User: The target is a DUF1257 domain-containing protein from Myxococcota.

Target sequence: MSHFTKCDLKMTNLTAIKRALDDLGYAYTEGTQEQGAQVRGWRGQTLEGAFSVDMGQYDIGVIPGEHGTYDITADWWGVETTKGVTEQEFKDRLSQRYAYHNVLQACEEKGYTLEEEVNEEDGSIQLVVRKWVSE

Starting nanobody sequence: EVQLVESGGGVVQPGGSLRLSCAASGFVSDDDTSAWYRQAAGIERELIASIQSSGVPLYVDSVKGRFTISRDNSENTMYLQMNSLRAEDTGLYYCARLDPFTFDPLYWGQGTLVTVSS

In silico complex, binder last:
Amino acid sequence: MSHFTKCDLKMTNLTAIKRALDDLGYAYTEGTQEQGAQVRGWRGQTLEGAFSVDMGQYDIGVIPGEHGTYDITADWWGVETTKGVTEQEFKDRLSQRYAYHNVLQACEEKGYTLEEEVNEEDGSIQLVVRKWVSE
Amino acid sequence: EVQLVESGGGVVQPGGSLRLSCAASGFVSDDDTSAWYRQAAGIERELIASIQSSGVPLYVDSVKGRFTISRDNSENTMYLQMNSLRAEDTGLYYCARLDPFTFDPLYWGQGTLVTVSS
Repeated sequence: MSHFTKCDLKMTNLTAIKRALDDLGYAYTEGTQEQGAQVRGWRGQTLEGAFSVDMGQYDIGVIPGEHGTYDITADWWGVETTKGVTEQEFKDRLSQRYAYHNVLQACEEKGYTLEEEVNEEDGSIQLVVRKWVSE
Repeated sequence: EVQLVESGGGVVQPGGSLRLSCAASGFVSDDDTSAWYRQAAGIERELIASIQSSGVPLYVDSVKGRFTISRDNSENTMYLQMNSLRAEDTGLYYCARLDPFTFDPLYWGQGTLVTVSS
């Protein structure tokens, strides 16, 4: 019996995913072209992913999805019962950090630089960028 | 195929306020980035503000503190509240939907004119 479930993150920027995981303080293993990262589940069950996020006894997998997106997959019963991190909590935290890094990377590629990051009381983030013109 | 329609432009005096709206129709992806661009006479269209569906707003420094971008996903509508308007804010204002990864414009509105004149 598999406890693994899958959820589409709607994320395609692998660099932003890695930086988001780093911000959250998670350790992870990246798979290679020849062998995916091992994602541990209930009773020694495993699957392969692009990344395996170490949650102690269990892992959270970041796996390729459709159309260049990534999904998360885990034995969420195992993760929640041993680490107290819910699927929704992990998804929400990862999504916030991903969006930050994704926007910043896209803006830098367009010639903007980050001038200010404003953290609002409701937990939201506001970015202020400066466009520079090469002359 | 997305259609974007701006409204709310007009003539105001310096220091005044306007609120622009951008209504979207057709197929609308909920993960697109919404943005406002401005084009003054003789100048290329420039990004002034954007907001992702996740709610991270971005502003260029020239409008920081004066303009506020927001979106209402339930009505597929984006807003730009413009306060403390200046003469240099005069121009044609376009809403756009951007690729959330590249920030390349995917769809444009027809534009709404804002004139700040004393």

Advisor: All structures and binding outcomes here are computed predictions, not measurements.

User: What do the binder edits F101D and F103Q do together?

Advisor: In CDR3, F101 only grazes target T12, N13, Y98, N102 and A106, while F103 rests on the target's helical V103, A106 and C107. The mutant is a better predicted binder and becomes the incumbent. D101 hydrogen-bonds to target T12 and Y98 and has a backbone hydrogen bond to N102, while Q103 keeps the contact with A106. A polar residue may suit those hydroxyl groups better than a loosely held ring, though neither edit is isolated.

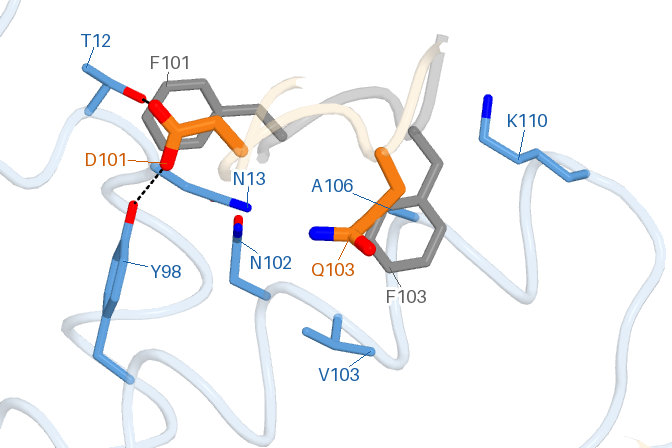
F101D and F103Q near target T12, Y98, N102 and A106, with old side chains gray, new ones orange and target residues blue. Here and below, any dashes link polar atoms that lie close in one sampled model; some don't hold up in repeat predictions, and the text doesn't count them.

User: What about L58Y with D101P?

Advisor: L58, in CDR2, lies against target strand residues L127 and V129, and D101 makes the hydrogen bonds just described. This mutant ranks far lower, so the incumbent stays. No reliable pose emerges. Tyrosine might crowd the strand, and proline cannot reproduce aspartate's bonds, so either edit could be responsible.

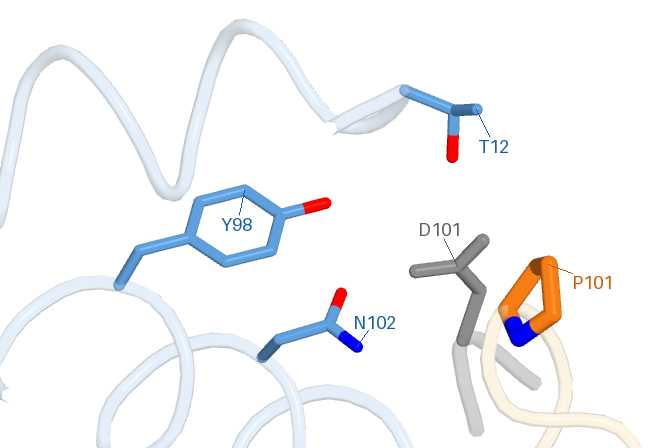
D101P laid onto the incumbent's pose, beside target T12, Y98 and N102.

User: And P57R?

Advisor: P57, in CDR2, touches target Q126 and pairs its backbone with that of L127. The mutant is predicted to bind far better and takes over as incumbent. R57 adds a salt bridge to target E120 and extends the backbone pairing to I125. Proline lacks a backbone NH, so removing it plausibly improves strand pairing, apart from anything the charge offers.

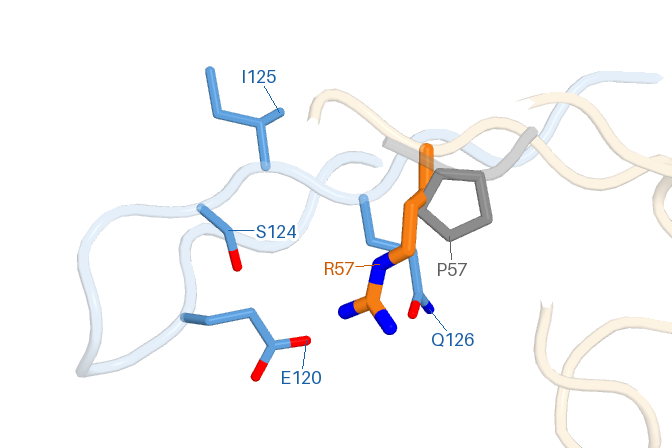
P57R beside target E120, I125 and Q126.

User: How does D31S fare?

Advisor: D31, in CDR1, sits against target loop residue K10 and forms a salt bridge with it. The edit is predicted to be neutral and is not kept. S31 hardly reaches K10, and binder D101 loses a hydrogen bond to target N102. Neither interaction seems essential, perhaps because water competes well for such polar groups.

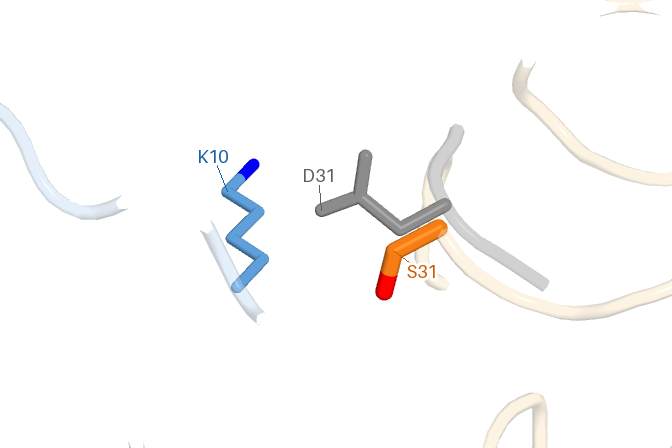
D31S next to target K10.

User: What happens with T102A?

Advisor: T102, in CDR3, only brushes target A106 and K110. The mutant ranks about level with the incumbent, which stays. A102 makes a backbone hydrogen bond to target K110, while binder D101 again loses a bond to target N102. The threonine side chain apparently contributes little.

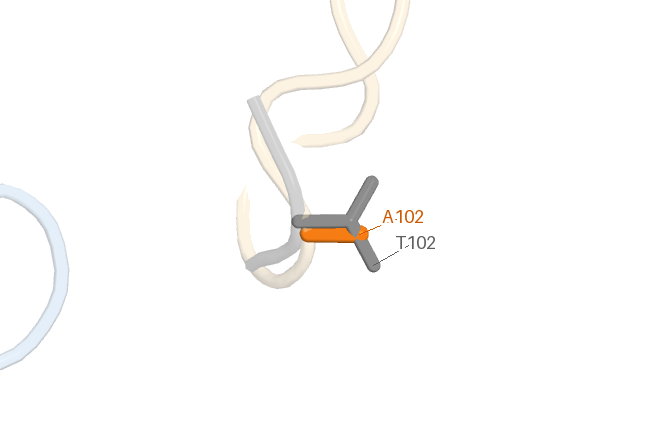
T102A, with no target residue close enough to draw.

User: What does R57T do?

Advisor: R57 has its salt bridge to target E120 and its backbone bonds to I125 and L127. Predicted binding is about the same, and arginine is retained. T57 loses the salt bridge, keeps the pairing and adds a hydrogen bond to the backbone of target I125. This suggests that P57R helps mainly by removing proline.

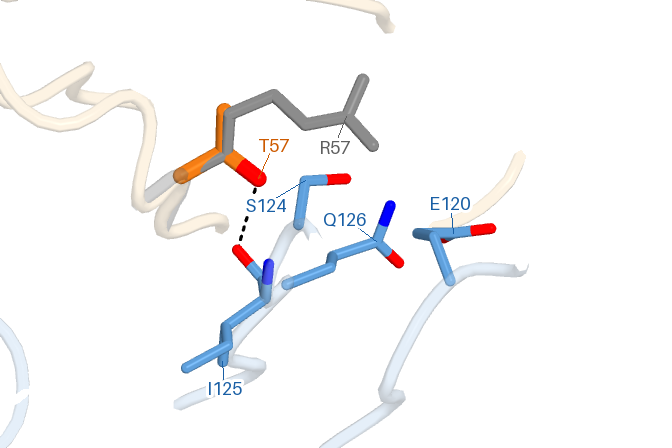
R57T near target E120, I125 and Q126.

User: How about Q52T with Y59R?

Advisor: Both are in CDR2. Q52 contacts target helix residues A99 and V103, while Y59 leans on target Q126 and pairs its backbone with L127 and V129. The mutant ranks higher, and both edits are carried forward. T52 keeps only the A99 contact, and R59 only the backbone pairing.

Nearby, binder S54 gains a backbone hydrogen bond to target Q96, binder G55 pairs with target I125, and binder V56 trades contact with target I125 for Y100. The loop may settle more snugly between helix and strand, but neither edit can be credited alone.

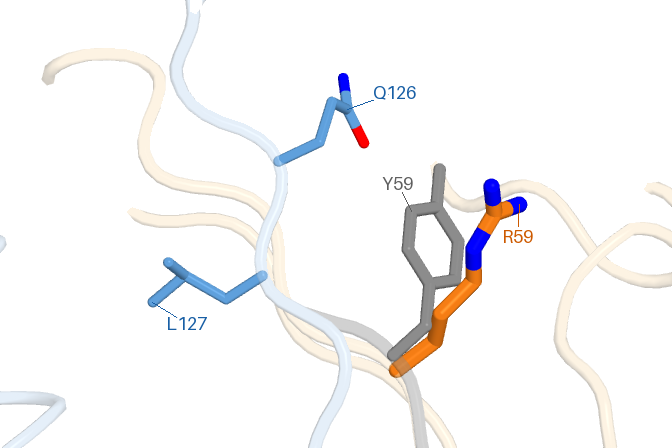
Y59R alongside target Q126 and L127.

User: What comes of V56A with P100A?

Advisor: V56, in CDR2, nestles among target A99, Y100 and L127, while P100, in CDR3, skims target N102. This is a far poorer predicted binder, and both edits are dropped. A56 merely grazes target I125, and A100 still skims N102. Binder L58 gains contact with target L127, but binder T52 leaves target A99, and the backbone bonds from binder S54 and G55 disappear. Alanine may underfill valine's site and unsettle the loop, though P100A could also contribute.

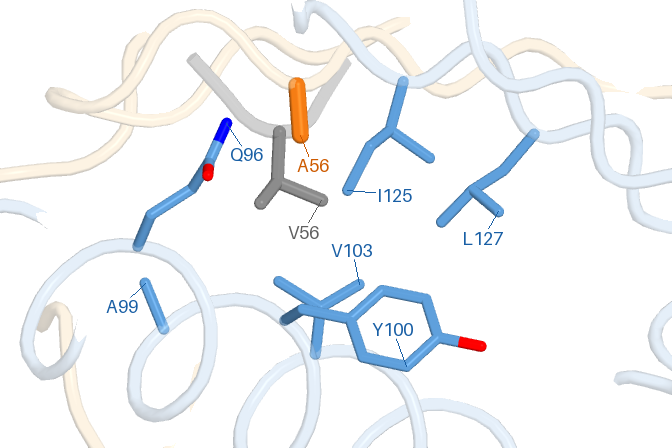
V56A among target A99, Y100, I125 and L127.

User: And T52W with V56Y?

Advisor: T52 touches target A99, which V56 also contacts along with Y100 and L127. The pair is predicted to be strongly deleterious, so the incumbent stands. W52 meets target V103, while Y56 spreads over target Q96, Y100, I125 and L127 and hydrogen-bonds to R97. Binder S54 loses its hold on target Q96, and binder D31 its salt bridge to target K10. Despite the new contacts, one or both rings may be too bulky for the loop to seat well.

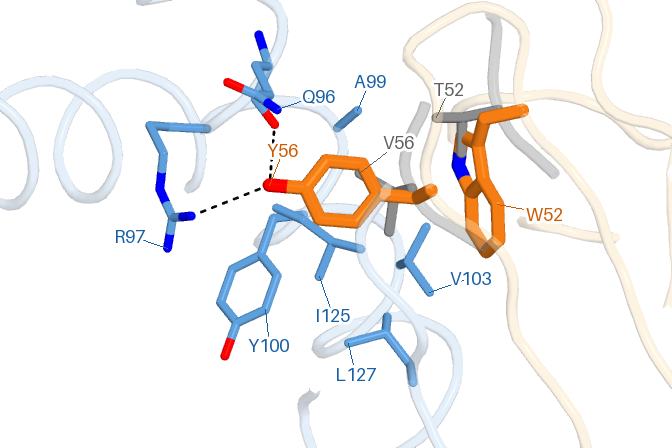
V56Y and T52W near target Q96, R97, Y100, V103, I125 and L127.

User: What about V56N alone?

Advisor: V56 bridges the target's helix, at A99 and Y100, and its strand, at L127. The mutant ranks far worse and is set aside. N56 hydrogen-bonds to the backbone of target I125 but gives up valine's packing. Binder G55, R57 and T102 also lose contacts with target I125, Q126 and K110, respectively, although binder L58 gains one with target L127. Asparagine is close to valine in size, so this single edit suggests that the site needs nonpolar character.

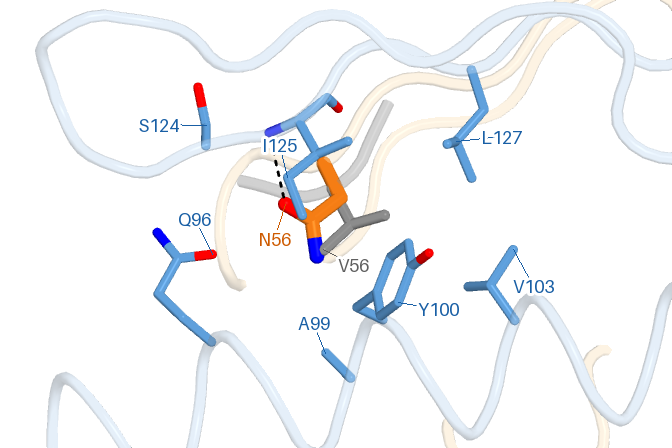
V56N surrounded by target A99, Y100, I125 and L127.

User: How do G55Y and T102I fare together?

Advisor: In the incumbent, G55 in CDR2 pairs with target I125, and T102 has a backbone hydrogen bond to target K110. The ranking is about unchanged, and neither edit is adopted. Both bonds persist, and Y55 lies against target S124. Binder R57 gains a salt bridge to target D122, and binder Q103 a backbone bond to target K110. The added contacts bring no evident benefit, and both positions may be tolerant because they bond through the backbone.

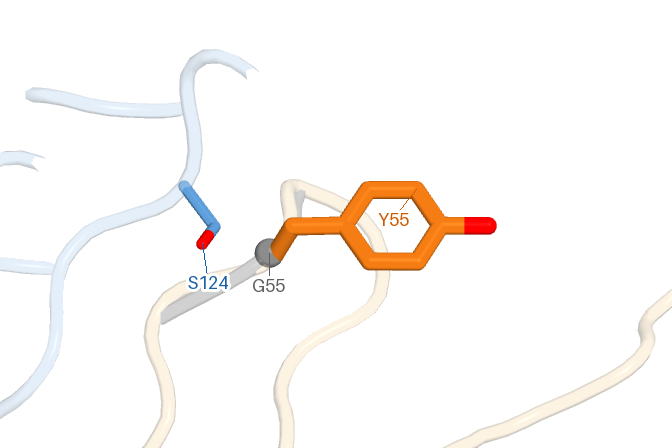
G55Y beside target S124.

User: What does T102D do?

Advisor: T102's contact is that backbone bond to target K110. The mutant is an equally good predicted binder, so threonine stays. D102 keeps the bond without forming a salt bridge to the lysine. As with alanine and isoleucine, the side chain here seems to matter little.

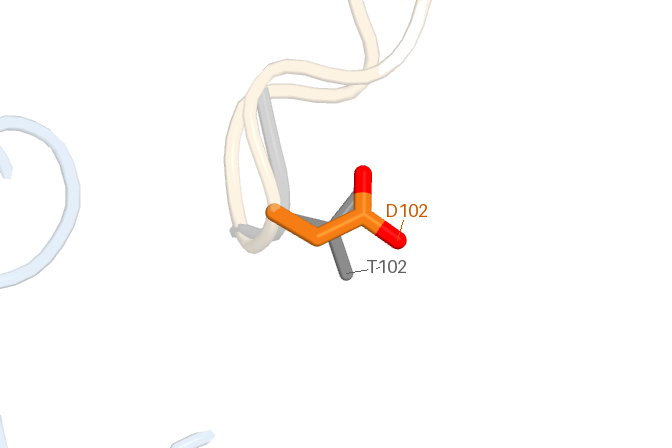
T102D, with no target residue within drawing range.

User: And P100Y?

Advisor: P100 makes only glancing contact with target N102. The edit is predicted to be neutral and is left out. The binder's new Y100 rests on target K10 and Y98 and makes a backbone bond to N102. Binder D101 gains a bond to the backbone of target T12, and binder Q103 reaches target N102. However, binder D101 and T102 lose bonds to target N102 and K110, respectively, and binder D61 nears the like-charged target E115. The gains and losses may cancel.

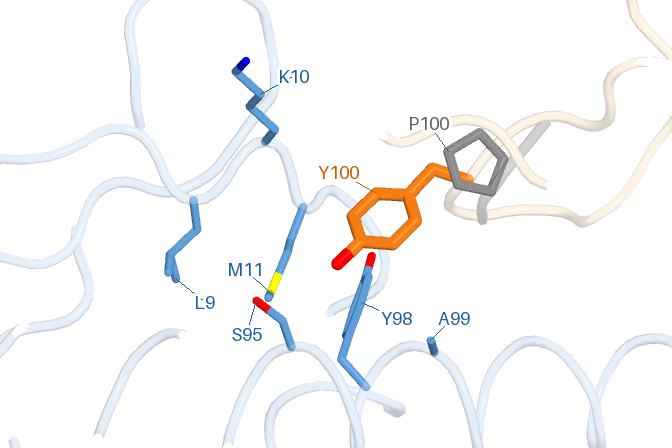
Binder edit P100Y near target K10, M11 and Y98.

User: What happens with R57A and D101T?

Advisor: R57 now touches target Q126 while pairing with I125 and L127, and D101 hydrogen-bonds to target T12, Y98 and N102. The mutant ranks about the same, leaving the incumbent in place. A57 preserves the pairing, and T101 bonds only to T12. Binder D31 swaps its salt bridge to target K10 for simple contact, and binder Q103 leaves target V103. This supports a mainly backbone role for position 57 and suggests that some of D101's bonds are dispensable.

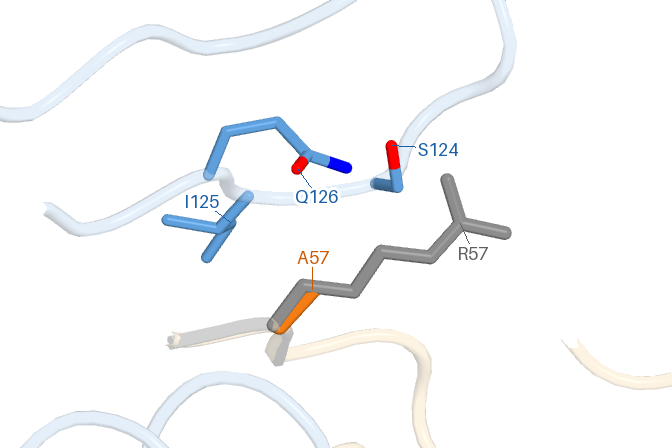
R57A next to target S124, I125 and Q126.

User: How about V56K?

Advisor: V56 occupies the largely nonpolar site formed by target A99, Y100 and L127. The mutant is predicted to bind far worse and is not kept. Its pose is too uncertain to assign contacts. A long, charged lysine probably fits poorly there, in keeping with the results for polar asparagine and, less directly, alanine and tyrosine.

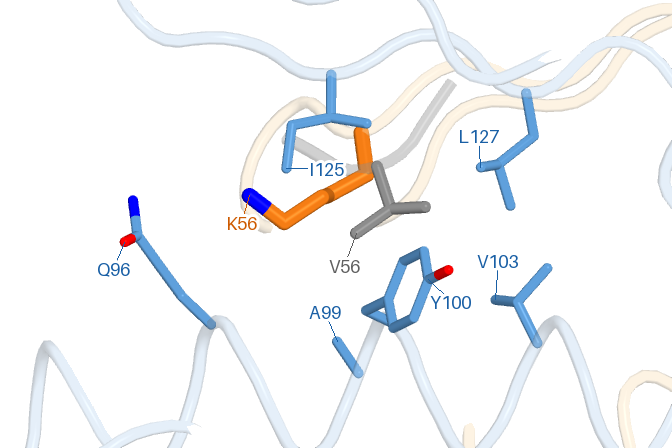
V56K with target A99, Y100, I125 and L127.

User: Which design ranks best overall?

Advisor: The incumbent, carrying Q52T, P57R, Y59R, F101D and F103Q. It is a far better predicted binder than the start, and its interface is modelled with confidence.

Its sequence: EVQLVESGGGVVQPGGSLRLSCAASGFVSDDDTSAWYRQAAGIERELIASITSSGVRLRVDSVKGRFTISRDNSENTMYLQMNSLRAEDTGLYYCARLDPDTQDPLYWGQGTLVTVSS

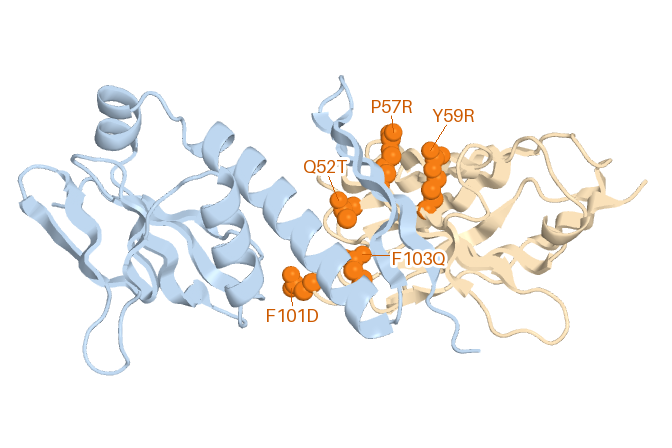
The whole final complex, with the target pale blue, the binder pale orange and side chains that differ from the start as orange spheres.

User: What does this target want from a binder?

Advisor: The predictions favor a backbone that pairs with the target strand at I125, L127 and V129, using binder positions 55, 57, 59 and 61. Proline is best avoided at 57, where arginine, threonine and alanine all appear acceptable.

The clearest side-chain preference is for compact, nonpolar valine at binder 56, between the target's helix and strand. Asparagine and lysine rank far lower there, as do double mutants containing alanine or tyrosine. Binder T52 and R59 are favored as a pair, and L58 covers target V129. Large aromatics at 52 or 58 are suspect, though each is seen only alongside another edit.

In CDR3, the predictions favor polar residues over the phenylalanine pair: aspartate or threonine at 101, facing target T12, and glutamine at 103, against the helix. Proline at 101 is also suspect. Binder D61, K64 and D104 form modelled salt bridges with target R130, E116 and K110, respectively, but their importance is untested. Binder positions 31, 55, 100 and 102 tolerate the substitutions in the neutral mutants, with no predicted gain from added contacts.